The target is the bacterial ATP-dependent sacrificial sulfur transferase LarE.

Target sequence: MHLAHLAEKQSKLEQILREMGTVLVAYSGGVDSALLAAVAHDVLGAGAAAATATSESLLDDDFQEAERLAQRIGVRFLSLRTEELSDPRYARNDINRCYFCKSELFTKLEAVRIEHGFNVVIDGFNHDDRADHRPGHQAARELGVRSPLAEAALTKAEIRELSRERGLPTWDKPSAPCLSSRIPYGSAVTGAKLQQIGKGELVLRRLGFRDLRVRHHGEVARLEIPSDEFPRVIEHREEIVRSLKDAGFLYVSLDLAGLRSGSLNDVLKLTPVAVSTAS

Starting minibinder sequence: GSKVEEMIEYVEKLYEKYKDNPSLQMKLIVLLVYAEHMRKAKEEGNEKAYQKEFKRFKRLSKVVKRMIKYYDEDGSEEVEEILKKLEELTR

Here is the predicted structure of the unmutated complex.
Amino acid sequence: MHLAHLAEKQSKLEQILREMGTVLVAYSGGVDSALLAAVAHDVLGAGAAAATATSESLLDDDFQEAERLAQRIGVRFLSLRTEELSDPRYARNDINRCYFCKSELFTKLEAVRIEHGFNVVIDGFNHDDRADHRPGHQAARELGVRSPLAEAALTKAEIRELSRERGLPTWDKPSAPCLSSRIPYGSAVTGAKLQQIGKGELVLRRLGFRDLRVRHHGEVARLEIPSDEFPRVIEHREEIVRSLKDAGFLYVSLDLAGLRSGSLNDVLKLTPVAVSTAS
Amino acid sequence: GSKVEEMIEYVEKLYEKYKDNPSLQMKLIVLLVYAEHMRKAKEEGNEKAYQKEFKRFKRLSKVVKRMIKYYDEDGSEEVEEILKKLEELTR
């Protein structure tokens, strides 16, 4: 039963892409953007390109992985540089930081679209993402970005299944939001903090932790790791502490709540913010 | 002075005013490109291309207005005039 609906949604996705003609994919190498890039390449060939932003908030390993995957897919790969830290509103790390970060990204993607003559910029926003209040998606829509996965009503689960059927290695890849999300609202986003976080997360990845976040609380690194991995954290505790101190933290803590989606949004729920409701 | 030439001249003025703000500079460059594409489309009699670029100009102009207003912590009259002019150009 589910398979017939999935084939119909894939056909709809392909039709949407054909109607676009030429596309520039906002490509992170994550599950959504990798599937979108692969399907766009299948449908449009040279009419599709994948663009990945490099910035202080992106790990070098993630960039290299995205590049290798684009090569495996065969889609044209472009890299571009974003400079979120040059925007004073992003550096203040207030509730609007995601909007400003995405605004810069999509403005630079629009410049690439114009330079190379693509018809439209597309992103991996999916059907499930519509339920979230994401300021970054507002920035994308304002810059004319289309979201074919959402337009075809594809859910995250369906995207993972289509990815698995294609043999894409991303099909079970955990979500990895940008490193600036590891800094609490009200604490400035700086290159030094991003470097500390990146070094800490790299060490934990090399120890075999796939799902992880190193949250920056000034002198304290707060580790968010799935609770079923806690025994391995304790097993490696001396190396973890040493490495995070070498990265510039004084204290290393383990969050007993474990790793869960939307912990940054939990701060928003506890700290009411006056929000313009103009519609 | 056509409307498109007025758009180009005004965006160039804003580009110079905000030259110390890289995020606004990039958006103003893209607005200028849209307006130049509108000028070319008008010269070629391509109304479809003109309207497509005008829609893009209008959308990005809203982003620019929001950013300019957001940076204007004191609510200056100069910023209010900028917002009004951008609104007029996109009607």
């Amino acid at each position: 039963m589910h398979l017939a609906h999935l084939a119909e949604k894939q056909s709809k996705l392909e039709q949407i892409l054909r109607e676009m003609g030429t596309v520039l994919v906002a490509y992170s190498g994550g599950v959504d953007s990798a599937l979108l890039a692969a399907v766009a390449h299948d449908v449009l060939g040279a009419g599709a390109a994948a663009a990945t932003a490099t910035s202080e908030s992106l790990l070098d390993d993630d960039f290299q992985e995205a590049e290798r995957l684009a090569q495996r897919i065969g889609v044209r790969f472009l890299s571009l540089r974003t400079e979120e830290l040059s925007d004073p509103r992003y550096a203040r790390n207030d509730i609007n930081r995601c909007y400003f970060c995405k605004s810069e990204l999509f403005t630079k993607l629009e410049a690439v679209r114009i330079e190379h003559g693509f018809n439209v910029v597309i992103d991996g926003f999916n059907h499930d993402d519509r339920a979230d209040h994401r300021p970054g998606h507002q920035a994308a829509r304002e810059l004319g970005v289309r979201s074919p996965l959402a337009e075809a009503a594809l859910t995250k689960a369906e995207i993972r299944e289509l990815s698995r059927e294609r043999g894409l290695p991303t099909w079970d890849k955990p979500s990895a939001p940008c490193l600036s999300s590891r800094i609490p609202y009200g604490s400035a986003v700086t290159g030094a903090k991003l470097q500390q976080i990146g070094k800490g997360e790299l060490v934990l990845r090399r120890l075999g932790f796939r799902d992880l976040r190193v949250r920056h609380h000034g002198e304290v690194a707060r580790l968010e790791i799935p609770s079923d991995e806690f025994p391995r954290v304790i097993e490696h505790r001396e190396e973890i502490v040493r490495s995070l101190k070498d990265a510039g933290f004084l204290y290393v803590s383990l969050d007993l709540a474990g790793l869960r989606s939307g912990s940054l949004n939990d701060v928003l729920k506890l700290t009411p913010v006056a929000v313009s409701t103009a519609s | 002075g056509s409307k498109v030439e007025e758009m180009i001249e005004y965006v160039e003025k804003l580009y110079e005013k905000y030259k110390d703000n890289p995020s606004l500079q990039m958006k103003l460059i893209v607005l200028l490109v849209y307006a130049e594409h509108m000028r070319k489309a008008k010269e070629e009699g391509n109304e479809k291309a003109y309207q497509k670029e005008f829609k893009r100009f209008k959308r990005l102009s809203k982003v620019v207005k929001r950013m300019i207003k957001y940076y204007d912590e004191d609510g200056s009259e100069e910023v209010e005039e900028i917002l009004k002019k951008l609104e007029e150009l996109t009607r």

All structures and outcomes described here are computed predictions, and none has been confirmed by experiment.

The first candidate carries Lys27→Gln in the binder's second helix and Arg56→Tyr in its third, and predicted affinity falls sharply. In the starting design, Lys27 hydrogen-bonds to target Ser103 and Thr107, and Arg56 to the backbone of target Asn119. The candidate cannot be placed reliably, perhaps because those bonds are disrupted.

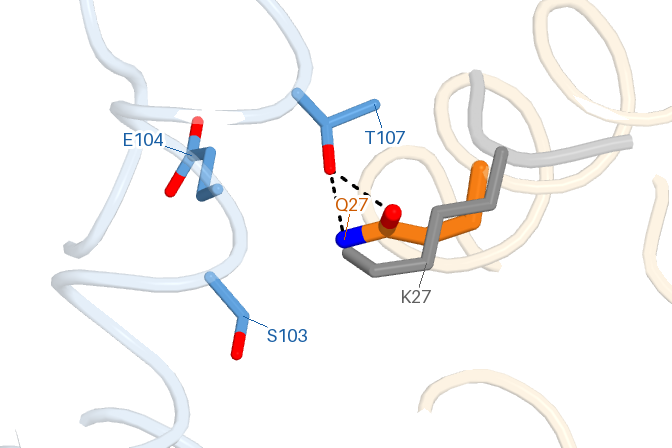
Lys27→Gln, with the old side chain gray, the new one orange, and target Ser103, Glu104 and Thr107 blue. Each close-up shows one of several predicted models, with close polar atoms joined by dashes; the text counts only contacts that most of the models share.

With Lys27→Arg, Lys42→Glu and Met67→Leu, predicted affinity falls. Arg27 still reaches target Ser103 and Thr107 but forms no hydrogen bond to the latter. Leucine, like methionine, rests against target Phe100, and position 42 has no stable contact. Binder Arg56 and Leu60 also lose target Asn119 and Leu143, respectively, which may contribute.

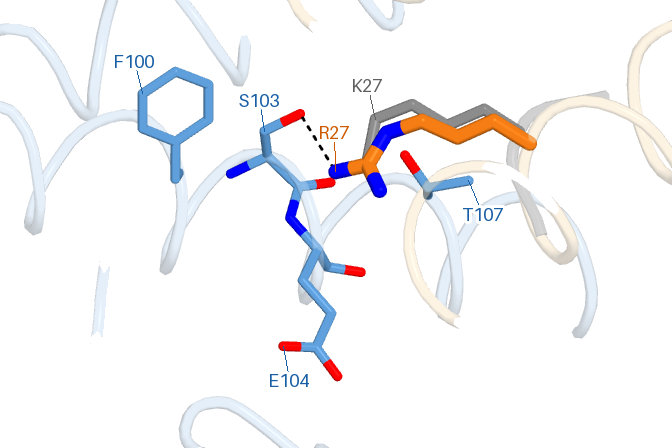
Lys27→Arg beside target Phe100, Ser103, Glu104 and Thr107.

Pairing Tyr34→Phe with Arg66→Ile brings a steep fall in predicted affinity. Phenylalanine lacks the hydroxyl that bonds to target Glu110, while isoleucine can reproduce neither arginine's hydrogen bond to target Tyr99 nor its salt bridge to Glu142. Either loss could explain why no dependable binding mode emerges.

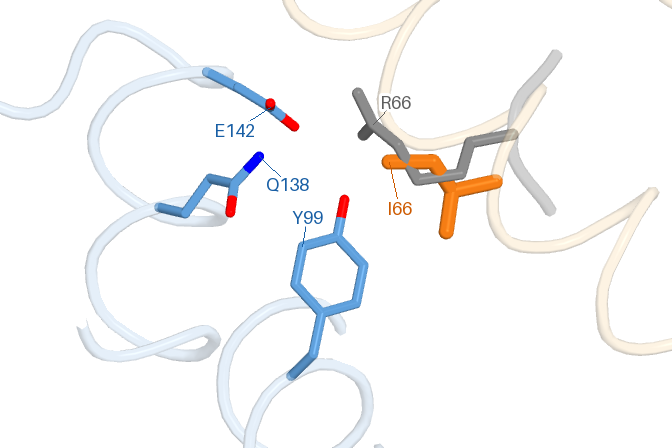
Arg66→Ile near target Tyr99, Gln138 and Glu142.

Leu60→Trp and Val63→Trp alter the third helix, and predicted affinity falls far. The original side chains lie against target Leu143 and Glu142, respectively. Two indole rings may be too bulky here, although the modelled complex is too uncertain to show it.

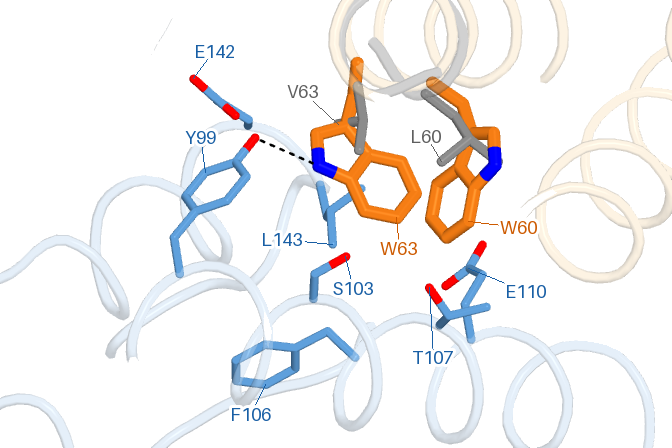
Leu60→Trp and Val63→Trp amid target residues including Phe106, Glu142 and Leu143.

Arg66→Lys and Met67→Gly alter the same helix, and predicted affinity rises. Lysine keeps the salt bridge to target Glu142 and the packing against Tyr99, without the hydrogen bond, while glycine only grazes target Phe100. Contacts are mostly lost, so they do not explain the gain. Both substitutions are carried forward.

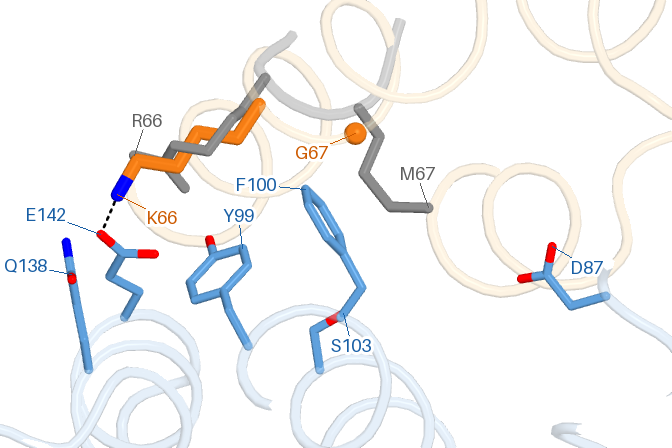
Arg66→Lys and Met67→Gly with target Tyr99, Phe100 and Glu142.

When Met26→Leu and Lys27→Phe are added in the second helix, predicted affinity rises. Leu26 retains target Thr107 and Lys108 and also reaches Glu104. Phe27 gives up a hydrogen bond to target Ser103 but lies across Phe100, Ser103, Glu104 and Thr107, suggesting that this largely polar helix face rewards close nonpolar packing. This becomes the best design so far.

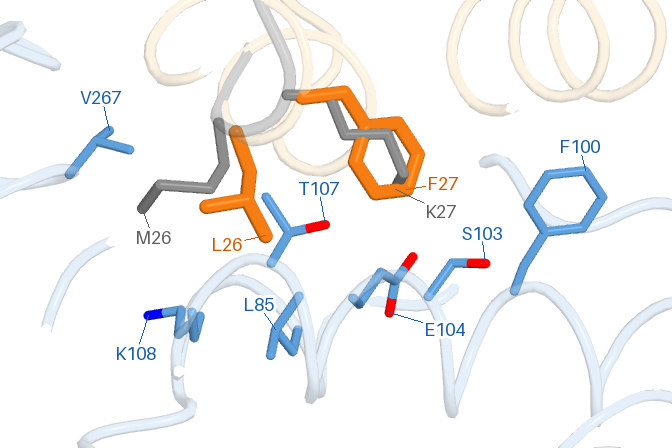
Met26→Leu and Lys27→Phe near target Phe100, Glu104, Thr107 and Lys108, with the old binder superimposed on the new pose.

The next candidate combines Val63→Gly with Gly67→Tyr. Predicted affinity falls steeply, and the binder's placement becomes uncertain. Glycine removes a side chain that now meets target Leu143 and may weaken the helix, while tyrosine may crowd target Phe100.

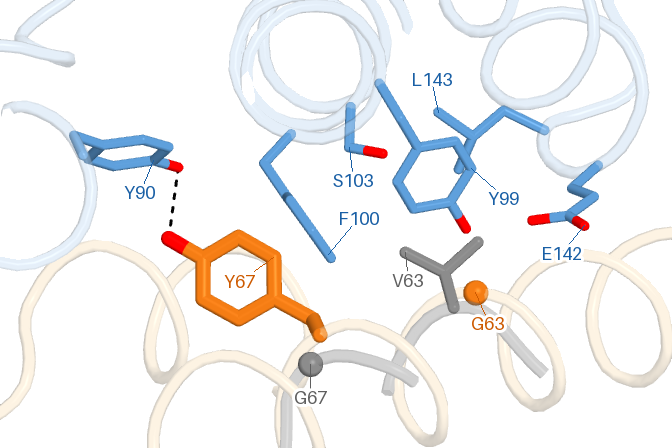
Val63→Gly and Gly67→Tyr beside target Tyr90, Phe100 and Leu143.

Together, Lys66→Met, Lys69→Glu and Tyr70→Asp produce a large fall in predicted affinity. Methionine still meets target Tyr99 and Phe100 but cannot pair its charge with Glu142, being neutral. Asp70 gains a salt bridge to target Arg89 while losing tyrosine's contacts with Arg92, Asn93 and Asn96, and the binder shifts. Position 69 has no lasting partner. The new ion pair apparently cannot offset the losses.

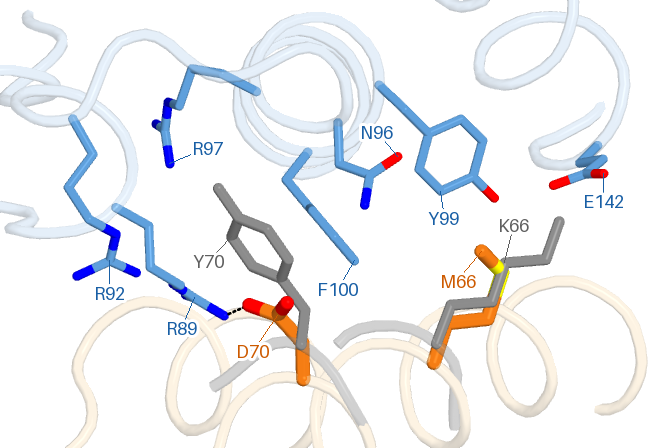
Lys66→Met and Tyr70→Asp with target Arg89, Asn96, Phe100 and Glu142.

With Arg56→Tyr, Lys66→Leu and Tyr71→Val, predicted affinity again falls sharply. The replaced side chains make polar links to target Asn119, Glu142 and Glu104, respectively, and Tyr71 also leans on target Tyr90. No trustworthy complex is predicted, plausibly because anchors along the third helix disappear together.

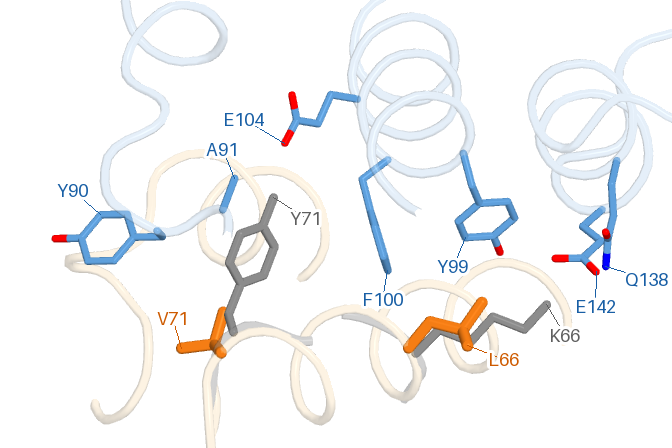
Lys66→Leu and Tyr71→Val, superimposed on the earlier design's pose, near target Tyr90, Tyr99, Glu104 and Glu142.

Asn21→Thr, in a binder loop, accompanies Phe27→Tyr, and predicted affinity falls. Threonine merely brushes target Asp87 and Arg89, where asparagine has no stable partner. Tyr27 keeps target Ser103 and Thr107 but loses Phe100 and Glu104, so the added hydroxyl may seat the ring less well.

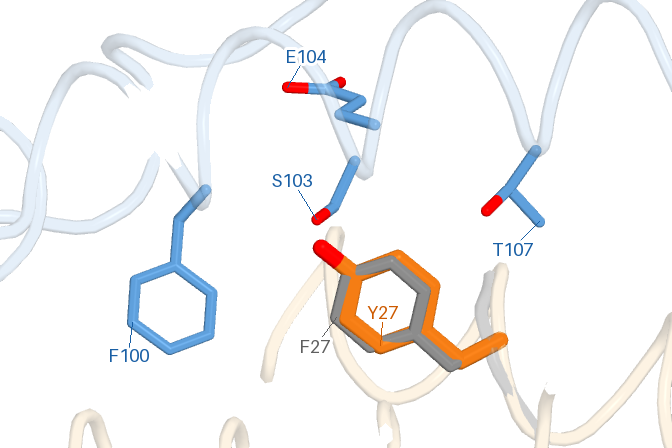
Phe27→Tyr against target Phe100, Ser103, Glu104 and Thr107.

For Asp20→Asn with Tyr70→Phe, the result is also a fall in predicted affinity. Position 20 makes no steady contact in either form. Phe70 stays against target Asn96 and Phe100, but the hydrogen bonds to target Arg92 and the Asn93 backbone vanish. The missing hydroxyl may account for part of the cost.

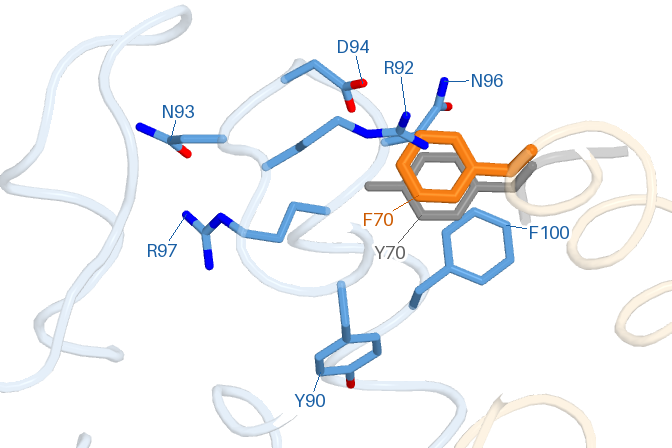
Tyr70→Phe among target Arg92, Asn93, Asn96 and Phe100.

Combining Tyr70→Phe with Gly67→Met instead makes predicted affinity fall steeply. Methionine restores fuller contact with target Phe100, but the binder shifts, bringing Phe70 against target Arg89 and Asp94 and parting binder Ser23 and Leu26 from target Glu104. Comparison with the preceding candidate suggests that bulk at position 67 adds to the penalty.

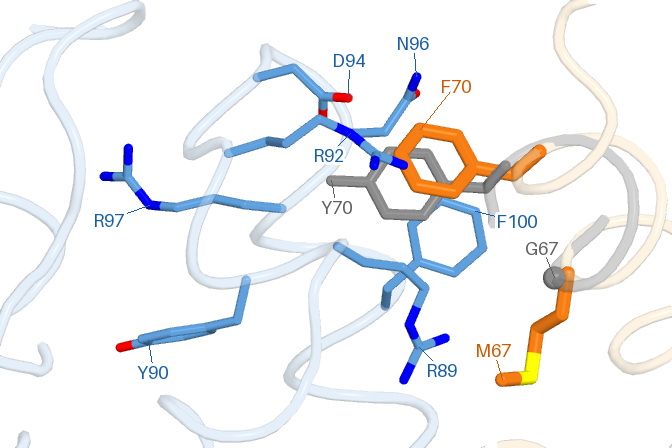
Gly67→Met and Tyr70→Phe near target Arg89, Arg92, Asp94 and Phe100.

A candidate bearing Tyr34→Phe and Arg56→Tyr shows a large fall in predicted affinity. Phe34 preserves packing with target Glu110 and Ile114 but loses the hydrogen bond to Glu110. Tyr56 only skims target Arg113 and loses the bond to Asn119. These bonds seem to matter more than relieving repulsion between binder Arg56 and target Arg113.

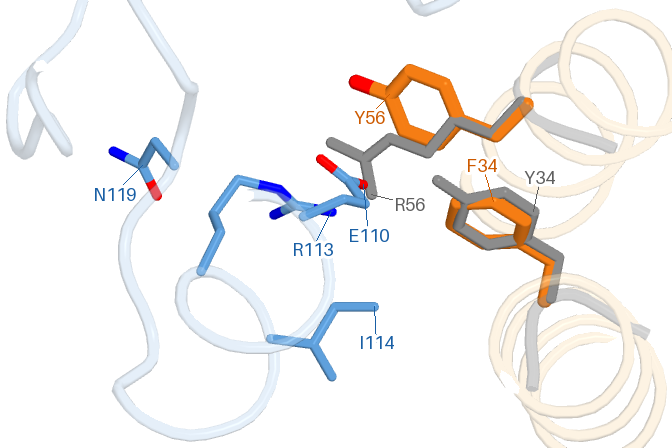
Tyr34→Phe and Arg56→Tyr with target Glu110, Arg113, Ile114 and Asn119.

Leu26→Arg and Phe27→Glu put charges on the second helix, and predicted affinity falls sharply. In a shifted complex they form salt bridges to target Glu83 and Arg89, respectively. However, packing against target Glu104 and Thr107 is lost, and Arg26 sits near the positive target Lys108. Ion pairs appear to be a poor exchange for nonpolar coverage here.

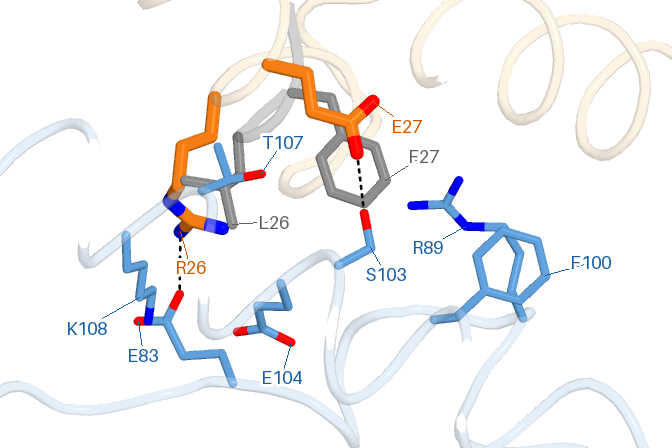
Leu26→Arg and Phe27→Glu beside target Glu83, Arg89, Thr107 and Lys108.

With Ile8→Leu, His37→Phe and Tyr71→Ile, one in each helix, predicted affinity rises. Position 8 has no stable target contact. Phe37 settles against target Ile114, a nonpolar partner that histidine scarcely reaches. Ile71 forfeits a hydrogen bond to target Glu104 but keeps Tyr90 and adds Arg89. The binder also shifts, letting its Asp20 and Asn21 engage target Asp87, Arg89 and Tyr90. Any of these changes may help, and all three substitutions are kept.

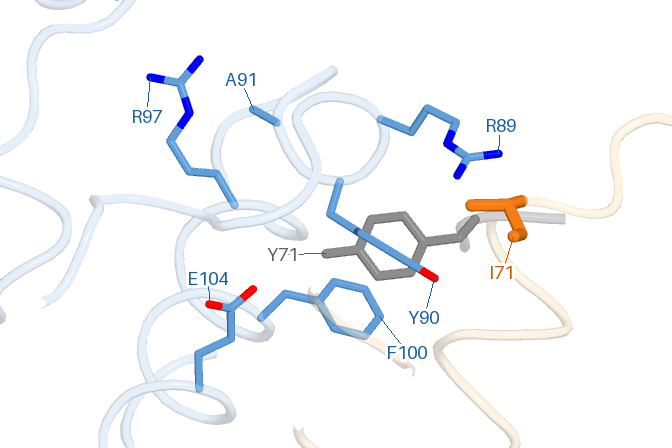
Tyr71→Ile near target Arg89, Tyr90, Phe100 and Glu104.

Adding Arg56→Met, Arg59→Ala and Glu73→Ala to this best design so far causes a steep fall in predicted affinity. Met56 lies against target Glu110 and Leu143, whereas arginine now forms a salt bridge with Glu110 besides bonding to Asn119. Ala59 loses target Leu143 and Gly144, and Ala73, in a loop, loses a salt bridge to target Arg92. The binder shifts, possibly for want of these charged anchors.

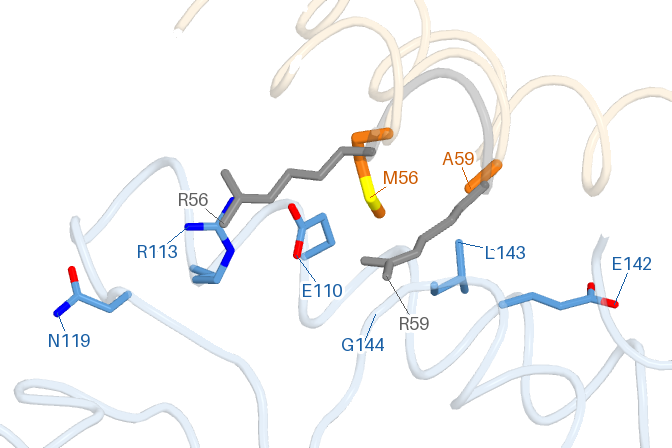
Arg56→Met and Arg59→Ala with target Glu110, Asn119, Leu143 and Gly144.

Val30→Ile, Phe37→Ser and Arg56→Tyr come next, and predicted affinity falls far. The original residues meet target Thr107, Ile114, and Glu110 with Asn119, respectively. The candidate has no reliable placement, so lost ring packing, lost polar bonds and crowding at position 30 all remain possible causes.

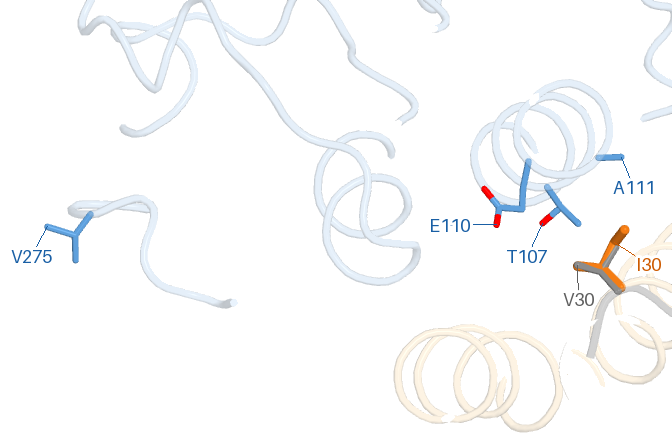
Val30→Ile beside target Thr107, Glu110 and Ala111.

The best design overall carries Ile8→Leu, Met26→Leu, Lys27→Phe, His37→Phe, Arg66→Lys, Met67→Gly and Tyr71→Ile. Its predicted affinity is far above that of the starting design, and its interface is modelled with confidence.

Final sequence: GSKVEEMLEYVEKLYEKYKDNPSLQLFLIVLLVYAEFMRKAKEEGNEKAYQKEFKRFKRLSKVVKKGIKYIDEDGSEEVEEILKKLEELTR

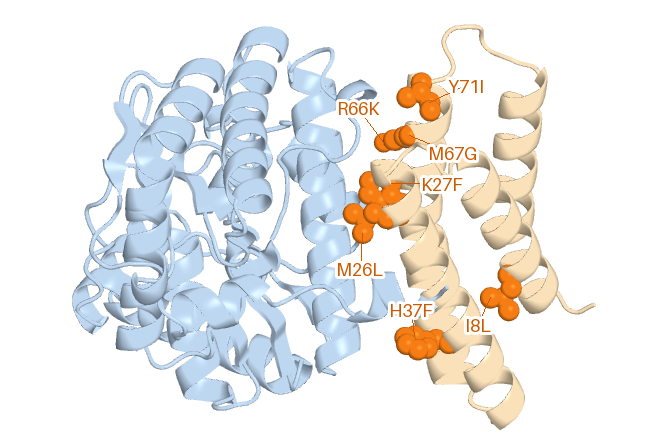
The final complex, with the target pale blue, the binder pale orange and side chains that differ from the start as orange spheres.

Against LarE, the predictions favor a binder whose second helix presents nonpolar side chains: Leu26, Phe27 and Val30 around target Thr107, and Phe37 against target Ile114. They also favor keeping polar anchors, with Tyr34 and Arg56 at target Glu110, Arg56 also at the Asn119 backbone, Lys66 at target Glu142, and Glu73 at target Arg92. The third helix fares best with the moderately sized Leu60 and Val63 against target Leu143, glycine at 67, Tyr70 beside target Tyr90, Asn96 and Phe100, and Ile71 against target Arg89 and Tyr90.

The predictions disfavor charging positions 26 and 27, placing tryptophans at 60 and 63, enlarging 67, removing the hydroxyls at 34 and 70, and neutralizing 56 or 66. Because every candidate combines substitutions, each preference for a single position remains an inference.